# Designing an antibody against a HicB family antitoxin

How does an antibody hold on to a surface crowded with glutamates? Carboxylates are well hydrated, and burying one is costly unless the binder replaces that water with a hydrogen bond or a positive charge. This site, on a type II toxin-antitoxin system HicB family antitoxin from Eubacteriales, adds a complication: an arginine, lysines, tyrosines and small hydrophobic patches lie among the acids, spread over strands, a loop and a helix.

Target sequence: MQELKVTVEIREENEWFVAVCEEYNLSVKGLTIEDALTELQRKLHEYLEDEQLSVNVSITFMIKMPV

Starting antibody Fv: VH: QVQLQESGPGLVKPSETLSLTCTVSGGSISGEIYYWGWIRQPPGKGLEWIGSIYRSGSTRYNPSLKSRVTISVDTSKNQFSLKMNSMTAADTAVYYCARLPIQYIGDDDDDPPPLEEYWGQGTLVTVSS VL: QSALTQPPSVSGAPGQRVAISCTGSSANIGRGVYVHWYQQLPRTAPKLLIYGNSRRASGVPDRFSGSQSGTSASLVITGLQPEDEADYFCQSFDLSLKAFVFGTGTKVTVL

Here is the predicted structure of the unmutated complex.
């Protein structure tokens, strides 16, 4: 299993949380931080898989919160 | 409304360094979730992304230009800048600064937020003896 | 190293339909990375036309539409008007390079 570490900035906007992964040009939102991170993980798995991959990729988020 | 304006010299001698500044008004570099980028367009040619900076200071560069490009941000002045070393005639182009969106990716049925993108007017930089 | 490939030019009479292809790879279109389209009038900065593959930017007429399939995207202009004469660029993000990439550009000529 490969491990990929990505930095994620969490931002609260109104009644949503936004997870920003600038490295892969992605932002997602969710009602909770967990919801946003779950969706981000799903999209990153889709981005990082290709036709020849049969190996699972484990994504580790390095979380940054605004002050 | 957000506005971006390039400033810097329009004429650069071969082998010298180009230095451009983009001043942002009506918005905030530190307060917004966008890339702040430089794009160039040689006369009659297409657009080439030079590089971008995020409010964290994190930078990304076009691999073909990376060795001679530096982008920086000064959040207290609400400005970001481009330096490009070793200029040649091939670098003659209109240089744009732009606020580039970080893409919202959701479920297929999600309605993404309206995308607001702003470009400066562009500044022609000529490299000539 | 990589640009998205577009035809250099397309043309049509007023009222006709033109289509502009934007061909990329699995790294920049084919994994669901969004494609954006820009209109550039002579001596002006590019202006966002289509974002998120198919969504029209504010003020863009219904005759402009975008789509994405496989490793390609398409911009379609129906009911072509003289003011549509411009250069059109697609743009995406390359996941391998972690870099923005622009299309080679298409000049639309209204006959």
């Amino acid at each position: 299993m490969q491990e990929l570490k990505v930095t994620v900035e969490i931002r609260e906007e109104n009644e949503w949380f936004v997870a920003v992964c600038e490295e892969y040009n992605l932002s997602v939102k969710g009602l909770t931080i967990e919801d946003a991170l779950t969706e981000l993980q799903r999209k990153l798995h889709e981005y990082l898989e290709d036709e020849q991959l049969s190996v699972n990729v484990s994504i580790t988020f390095m979380i940054k919160m605004p002050v | 409304q957000v506005q971006l304006q390039e400033s810097g010299p329009g004429l650069v001698k071969p082998s010298e360094t180009l230095s451009l500044t983009c001043t942002v008004s009506g918005g905030s570099i530190s307060g917004e979730i966008y890339y702040w980028g430089w794009i160039r367009q040689p006369p009659g040619k297409g657009l080439e992304w030079i590089g971008s900076i995020y409010r964290s200071g994190s930078t990304r560069y076009n691999p073909s230009l990376k060795s001679r490009v530096t982008i920086s941000v000064d959040t207290s002045k609400n400005q970001f800048s481009l330096k490009m070393n070793s200029m040649t005639a091939a670098d003659t182009a209109v240089y744009y600064c732009a606020r580039l969106p970080i893409q919202y990716i959701g479920d297929d049925d999600d309605d993404p937020p309206p995308l607001e993108e702003y470009w400066g007017q562009g500044t022609l930089v000529t490299v000539s003896s | 190293q990589s640009a998205l490939t577009q035809p250099p030019s397309v043309s049509g009479a007023p009222g006709q339909r033109v289509a502009i292809s934007c061909t990329g790879s699995s790294a920049n279109i084919g994994r669901g990375v969004y494609v954006h389209w820009y209109q550039q009038l002579p001596r002006t900065a590019p202006k966002l036309l289509i974002y998120g593959n198919s969504r029209r930017a504010s003020g863009v007429p219904d005759r402009f539409s975008g789509s994405q399939s496989g490793t390609s995207a398409s911009l379609v202009i129906t009911g072509l008007q003289p003011e549509d004469e411009a250069d059109y660029f697609c743009q995406s993000f390359d996941l391998s390079l972690k870099a923005f990439v622009f299309g080679t550009g298409t000049k639309v000529t209204v006959l």

Residues are numbered sequentially along each chain, without an antibody numbering scheme. All structures and binding effects here come from computation, and none has been measured in an experiment.

In the starting model, the heavy-chain CDR-H1 and CDR-H2 loops face target E9, R11, V20 and E22, while CDR-H3 runs alongside target N25 through K29. The light chain meets target E23, Y24 and N25 in the loop and Y47 in the helix. Each variant is built on, and compared with, the best design so far, which we call the template.

1. Light-chain F100Y causes a large decrease in predicted affinity. The original phenylalanine, in CDR-L3, only grazes target N25, and with tyrosine the model cannot settle on a reliable binding arrangement. That faint contact does little to explain the loss. The added hydroxyl may lack room or a partner, or it may disturb the way the two antibody chains fit together. The template keeps phenylalanine.

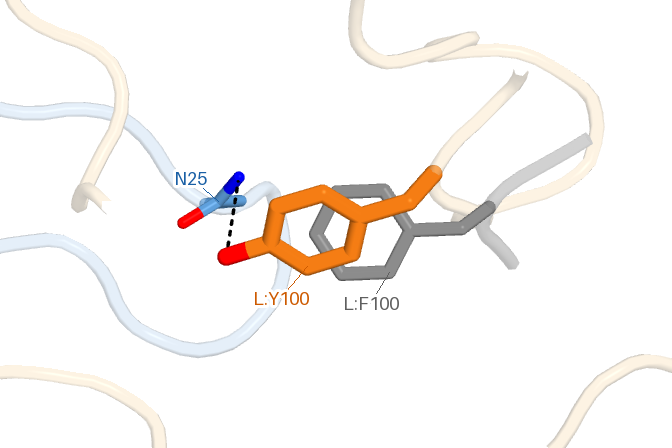
Light-chain F100Y beside target N25, with the old side chain in gray, the new one in orange and target residues in blue, as in all the close-ups. The close-ups each come from a single predicted structure, whose polar contacts are dashed; the discussion ignores those that don't recur across predictions.

2. With light-chain F93N, predicted affinity is far lower. The phenylalanine in CDR-L3 rests against target Y24 and N25, whereas the asparagine variant has no dependable modelled complex from which to read contacts. A small polar amide probably cannot replace the broad surface that the ring lays over this target loop. The substitution is dropped.

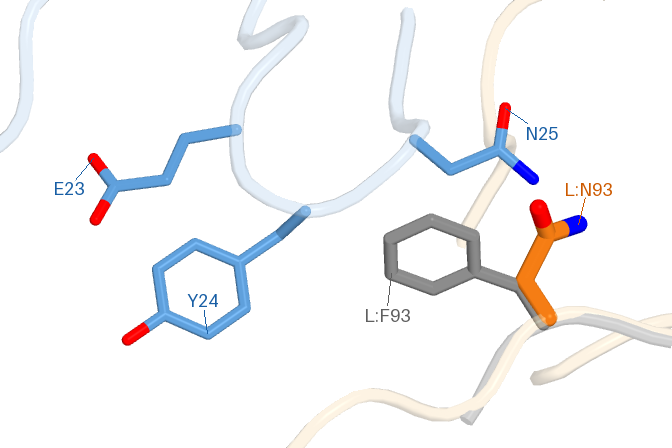
Light-chain F93N, overlaid on the template's pose, with target E23, Y24 and N25.

3. Heavy-chain Y35F leaves predicted affinity about the same. In CDR-H1, the tyrosine lies against target E22 and N25 and hydrogen bonds to their backbone. Phenylalanine keeps the packing and gives up the bonds. Elsewhere, heavy-chain Y54 and S58 gain packing with target V20 and E22, while heavy-chain Y104 loses target V28 and light-chain R31 loses its bond to the target Y47 backbone. The hydroxyl appears dispensable, but removing it brings no advantage, so tyrosine stays.

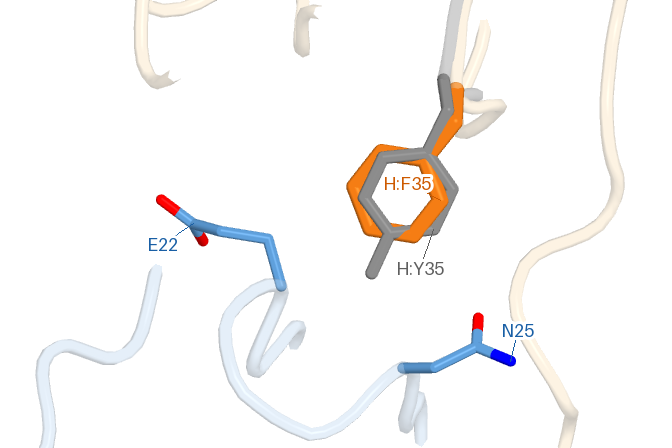
Heavy-chain Y35F with target E22 and N25.

4. Predicted affinity increases with heavy-chain Y104R. The CDR-H3 tyrosine sits against target V28 and K29. Arginine trades those contacts for a salt bridge with target E13, a hydrogen bond to S27 and packing against V18 and S27. Light-chain R31 also gains a bond to the target E49 backbone, and heavy-chain Y54 loses its packing with target E9. Arginine likely suits this spot because its long stem can cover a hydrophobic patch while its charged tip reaches an acid. This variant becomes the template.

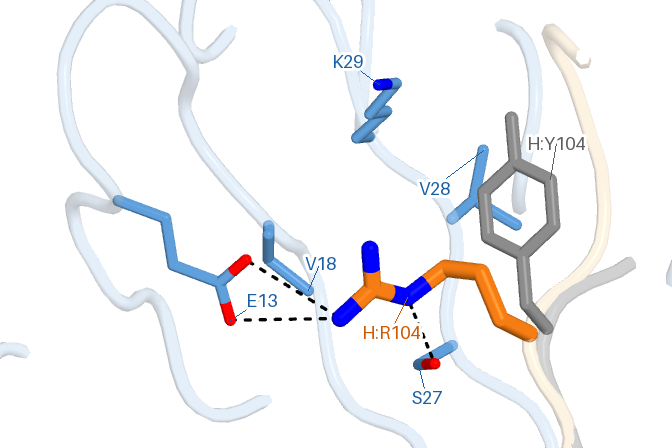
Heavy-chain Y104R with target E13, V18, S27, V28 and K29.

5. Heavy-chain Q103S makes little difference to predicted affinity. This CDR-H3 glutamine uses its backbone to bond with target N25 and S27, and its side chain to reach target Y47. Serine loses the Y47 bond but keeps the backbone links, and adds both side-chain and backbone bonds to N25. Heavy-chain I105 also picks up target V28. The exchanges may simply balance, and the template is unchanged.

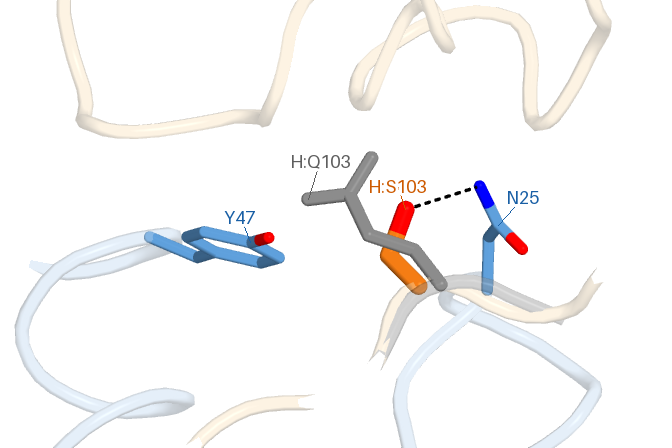
Heavy-chain Q103S with target N25 and Y47.

6. For heavy-chain R55Q, predicted affinity holds steady. The CDR-H2 arginine forms a salt bridge with target E9 but also sits near the positive charge of target R11. Glutamine makes only marginal contact with either, and light-chain R31 gains a contact with target D50. Removing an attraction and a repulsion together plausibly cancels out, a reminder to judge a salt bridge along with its neighbors. Arginine is retained.

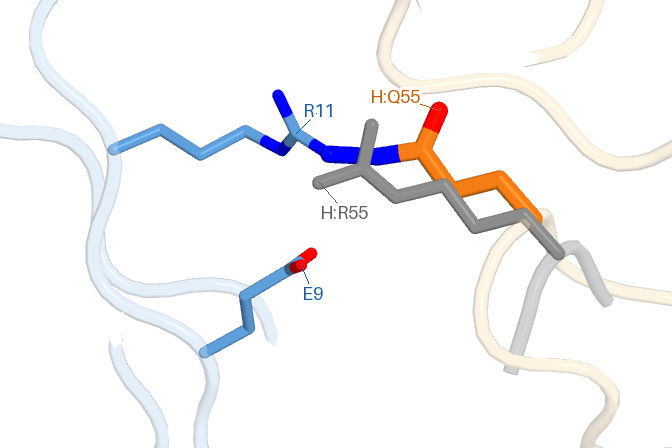
Heavy-chain R55Q with target E9 and R11.

7. Light-chain K98Y sharply decreases predicted affinity. The lysine in CDR-L3 lies along target E23 and Y24 and forms a salt bridge with E23. With tyrosine there, the placement of the antibody becomes uncertain. The likely cost is the loss of a charge partner for E23, perhaps compounded by fitting a rigid ring where a flexible chain lay. The template keeps lysine.

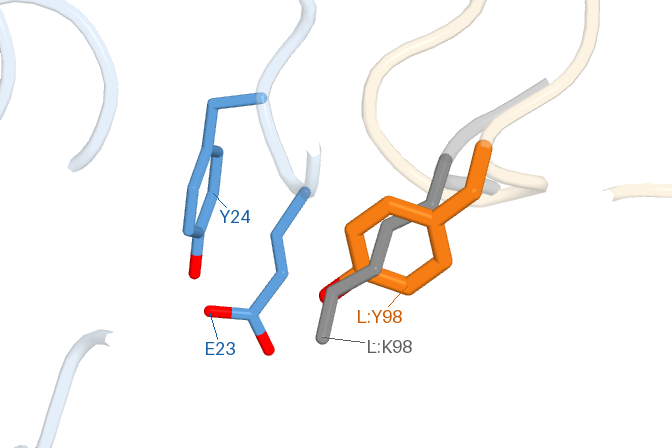
Light-chain K98Y with target E23 and Y24.

8. With heavy-chain Q103D, predicted affinity is higher. Aspartate preserves the backbone bonds to target N25 and S27 and the packing against N25, while replacing glutamine's bond to target Y47 with one to N25. Serine makes much the same trade without a gain, so the contacts alone do not explain the difference. The carboxylate may be a better hydrogen bond acceptor here, or may help hold CDR-H3 in shape. D103 joins R104 in the template.

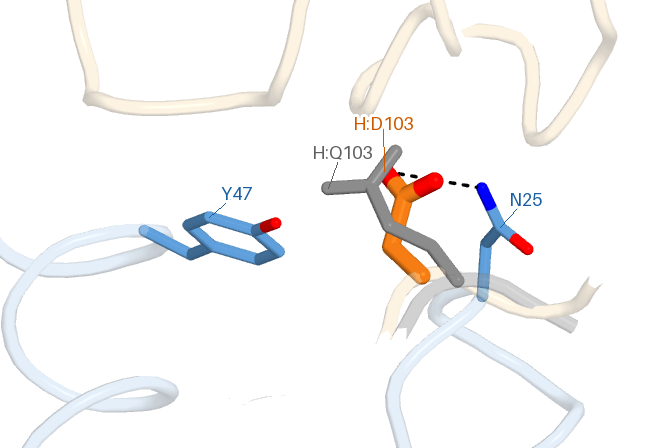
Heavy-chain Q103D with target N25 and Y47.

9. Predicted affinity is essentially unchanged by heavy-chain I105L. Both isomers, in CDR-H3, nestle against target L26 and K43 and pair their backbone with that of target S27. The site seems to accept either branching pattern on a hydrophobic side chain of this size. Isoleucine stays.

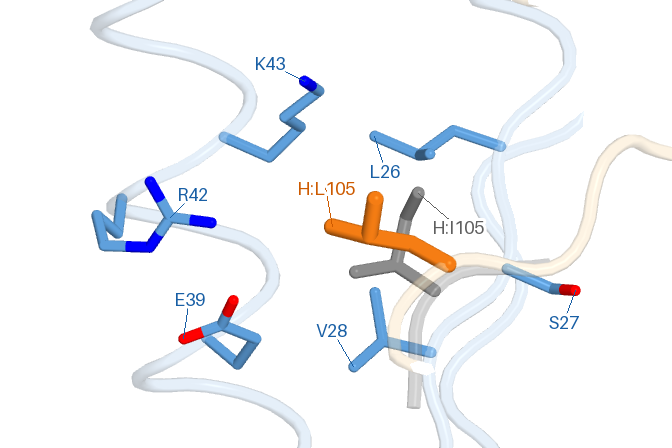
Heavy-chain I105L with target L26, S27, V28, E39, R42 and K43.

10. Light-chain G32K brings a steep decrease in predicted affinity. The CDR-L1 glycine makes a backbone hydrogen bond to target K43. Lysine loses that bond, although it gains a salt bridge with target E46 and packing against E46 and Y47. The new contacts look attractive and do not account for the result. Glycine may allow a loop shape or a close approach to the helix that lysine prevents, and the added charge near K43 could also be costly. Glycine remains in the template.

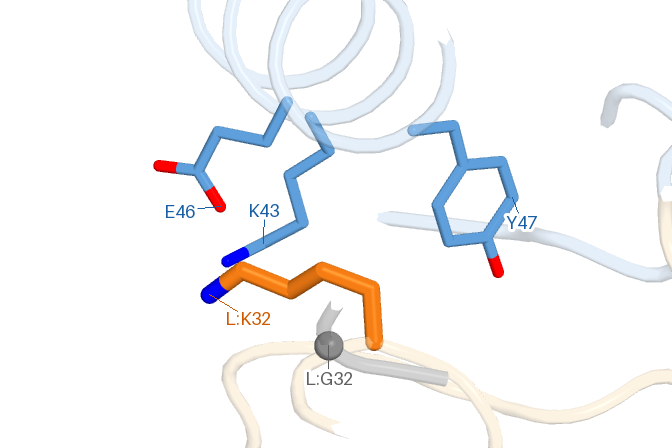
Light-chain G32K with target K43, E46 and Y47.

11. Predicted affinity is much lower with light-chain L95Q. The CDR-L3 leucine leans on target Y47. Glutamine still touches that residue and adds hydrogen bonds to it and to the target Y24 backbone, but light-chain R31 and V33 both lose their packing against Y47. A polar group seems to unsettle the nonpolar cluster around the tyrosine ring, at a price the new bonds do not repay. The substitution is set aside.

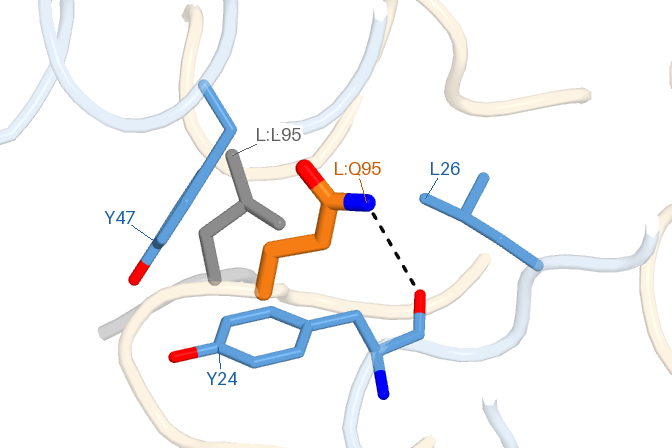
Light-chain L95Q with target Y24, L26 and Y47.

12. Heavy-chain Y35D has no clear effect on predicted affinity. The tyrosine's packing with target E22 and N25 and its bond to the E22 backbone disappear, leaving an aspartate near the negative charge of E22. Heavy-chain D103 also loses its contacts with target N25. However, heavy-chain R60 gains bonds to the backbone of target E22 and E23, which may compensate. Together with Y35F, this suggests that neither the hydroxyl nor the ring is essential. The template still carries tyrosine.

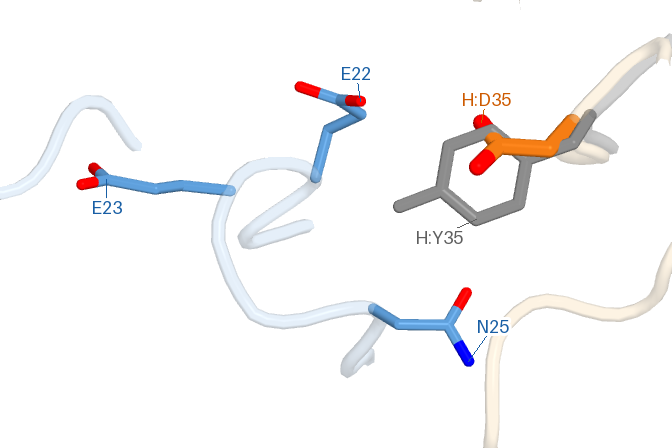
Heavy-chain Y35D with target E22, E23 and N25.

13. Heavy-chain G106A leaves predicted affinity roughly level. This CDR-H3 glycine just brushes target K29, and alanine makes no consistent contact with the target. Heavy-chain I105 gains packing with target V28 as heavy-chain I33 loses it with target V20. The loop appears to have room for a methyl group but no use for it, and glycine is kept.

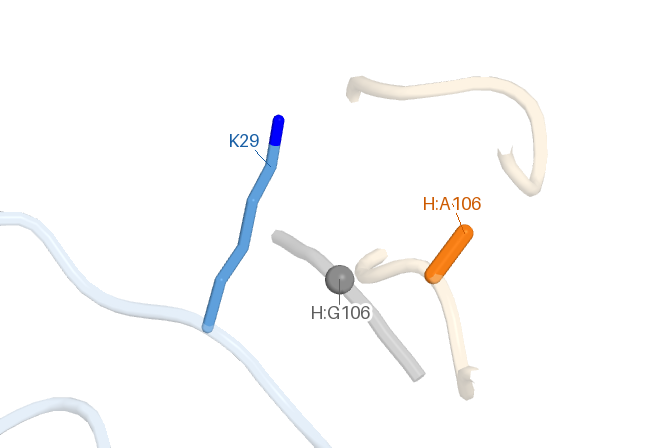
Heavy-chain G106A with target K29.

14. Predicted affinity hardly moves with heavy-chain I33A. The CDR-H1 isoleucine touches target R11 and V20, while alanine reaches only R11. Light-chain R31 gains a bond to the target Y47 backbone. The V20 contact is probably a minor contributor, or one that is easily offset. Isoleucine stays in place.

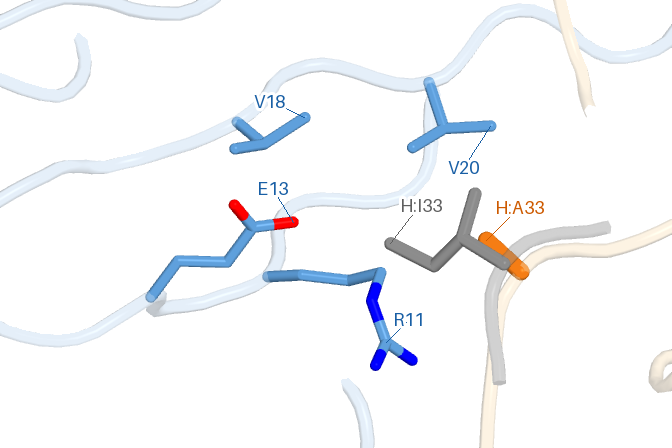
Heavy-chain I33A with target R11, E13, V18 and V20.

15. Heavy-chain L100I increases predicted affinity. Neither leucine nor isoleucine makes a persistent contact with the target from this position at the base of CDR-H3, so direct contacts offer no explanation. Isoleucine branches close to the backbone and favors extended conformations, which might help position the loop residues that do meet the target. I100 is carried into the template.

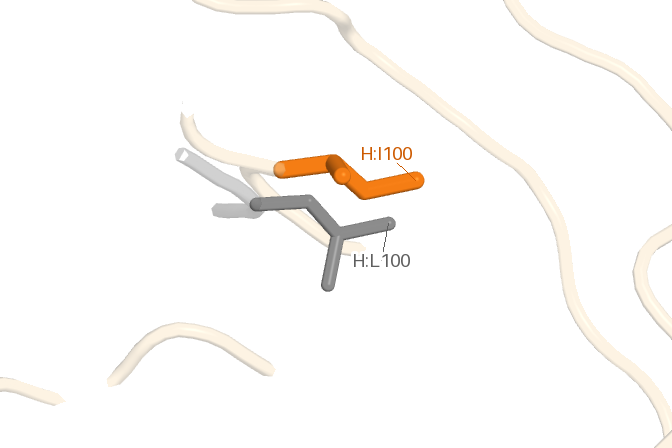
Heavy-chain L100I, with no target residue near enough to be drawn.

16. With heavy-chain G31D, predicted affinity stays about where it is. The CDR-H1 glycine has only a glancing contact with target R11. Aspartate makes a hydrogen bond to it, but through its own backbone, and no salt bridge forms. An acid near an arginine seems to add little when the charges do not pair. The template keeps glycine.

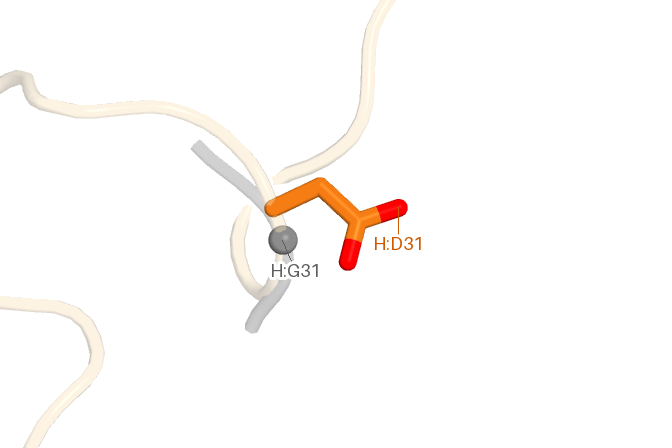
Heavy-chain G31D, with no target residue near enough to be drawn.

The best design overall carries heavy-chain L100I/Q103D/Y104R and the original light chain. Its predicted affinity is far higher than that of the starting antibody, and its interface is modelled with confidence.

Final antibody Fv: VH: QVQLQESGPGLVKPSETLSLTCTVSGGSISGEIYYWGWIRQPPGKGLEWIGSIYRSGSTRYNPSLKSRVTISVDTSKNQFSLKMNSMTAADTAVYYCARIPIDRIGDDDDDPPPLEEYWGQGTLVTVSS VL: QSALTQPPSVSGAPGQRVAISCTGSSANIGRGVYVHWYQQLPRTAPKLLIYGNSRRASGVPDRFSGSQSGTSASLVITGLQPEDEADYFCQSFDLSLKAFVFGTGTKVTVL

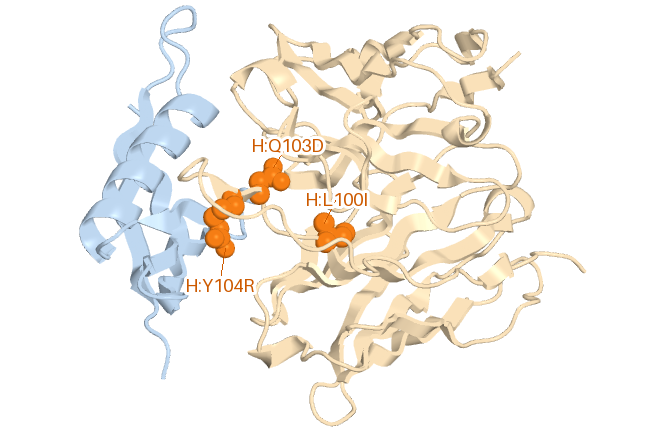
The whole final complex, with the target in pale blue, the antibody in pale orange and the side chains that differ from the start as orange spheres.

The predictions favor a binder that runs CDR-H3 along the target strand, with the backbones of heavy-chain residues 103 and 105 bonded to target S27. On that heavy-chain loop, they favor arginine at 104 to cover target V18 and reach E13, aspartate at 103 beside target N25, isoleucine or leucine at 105 against target L26 and K43, and isoleucine at the supporting position 100. Heavy-chain positions 31, 33, 35, 55 and 106 tolerate the substitutions tried, with no predicted benefit.

The light chain looks much less forgiving, although each position is sampled with only one alternative. Here the predictions favor phenylalanine at 93 and 100 by the target Y24–N25 loop, leucine at 95 on target Y47, lysine at 98 for target E23, and glycine at 32 against the helix. They argue against putting polar groups into those nonpolar positions, exchanging the lysine for a ring, or giving the glycine a long charged side chain, even when the change offers a new hydrogen bond or salt bridge.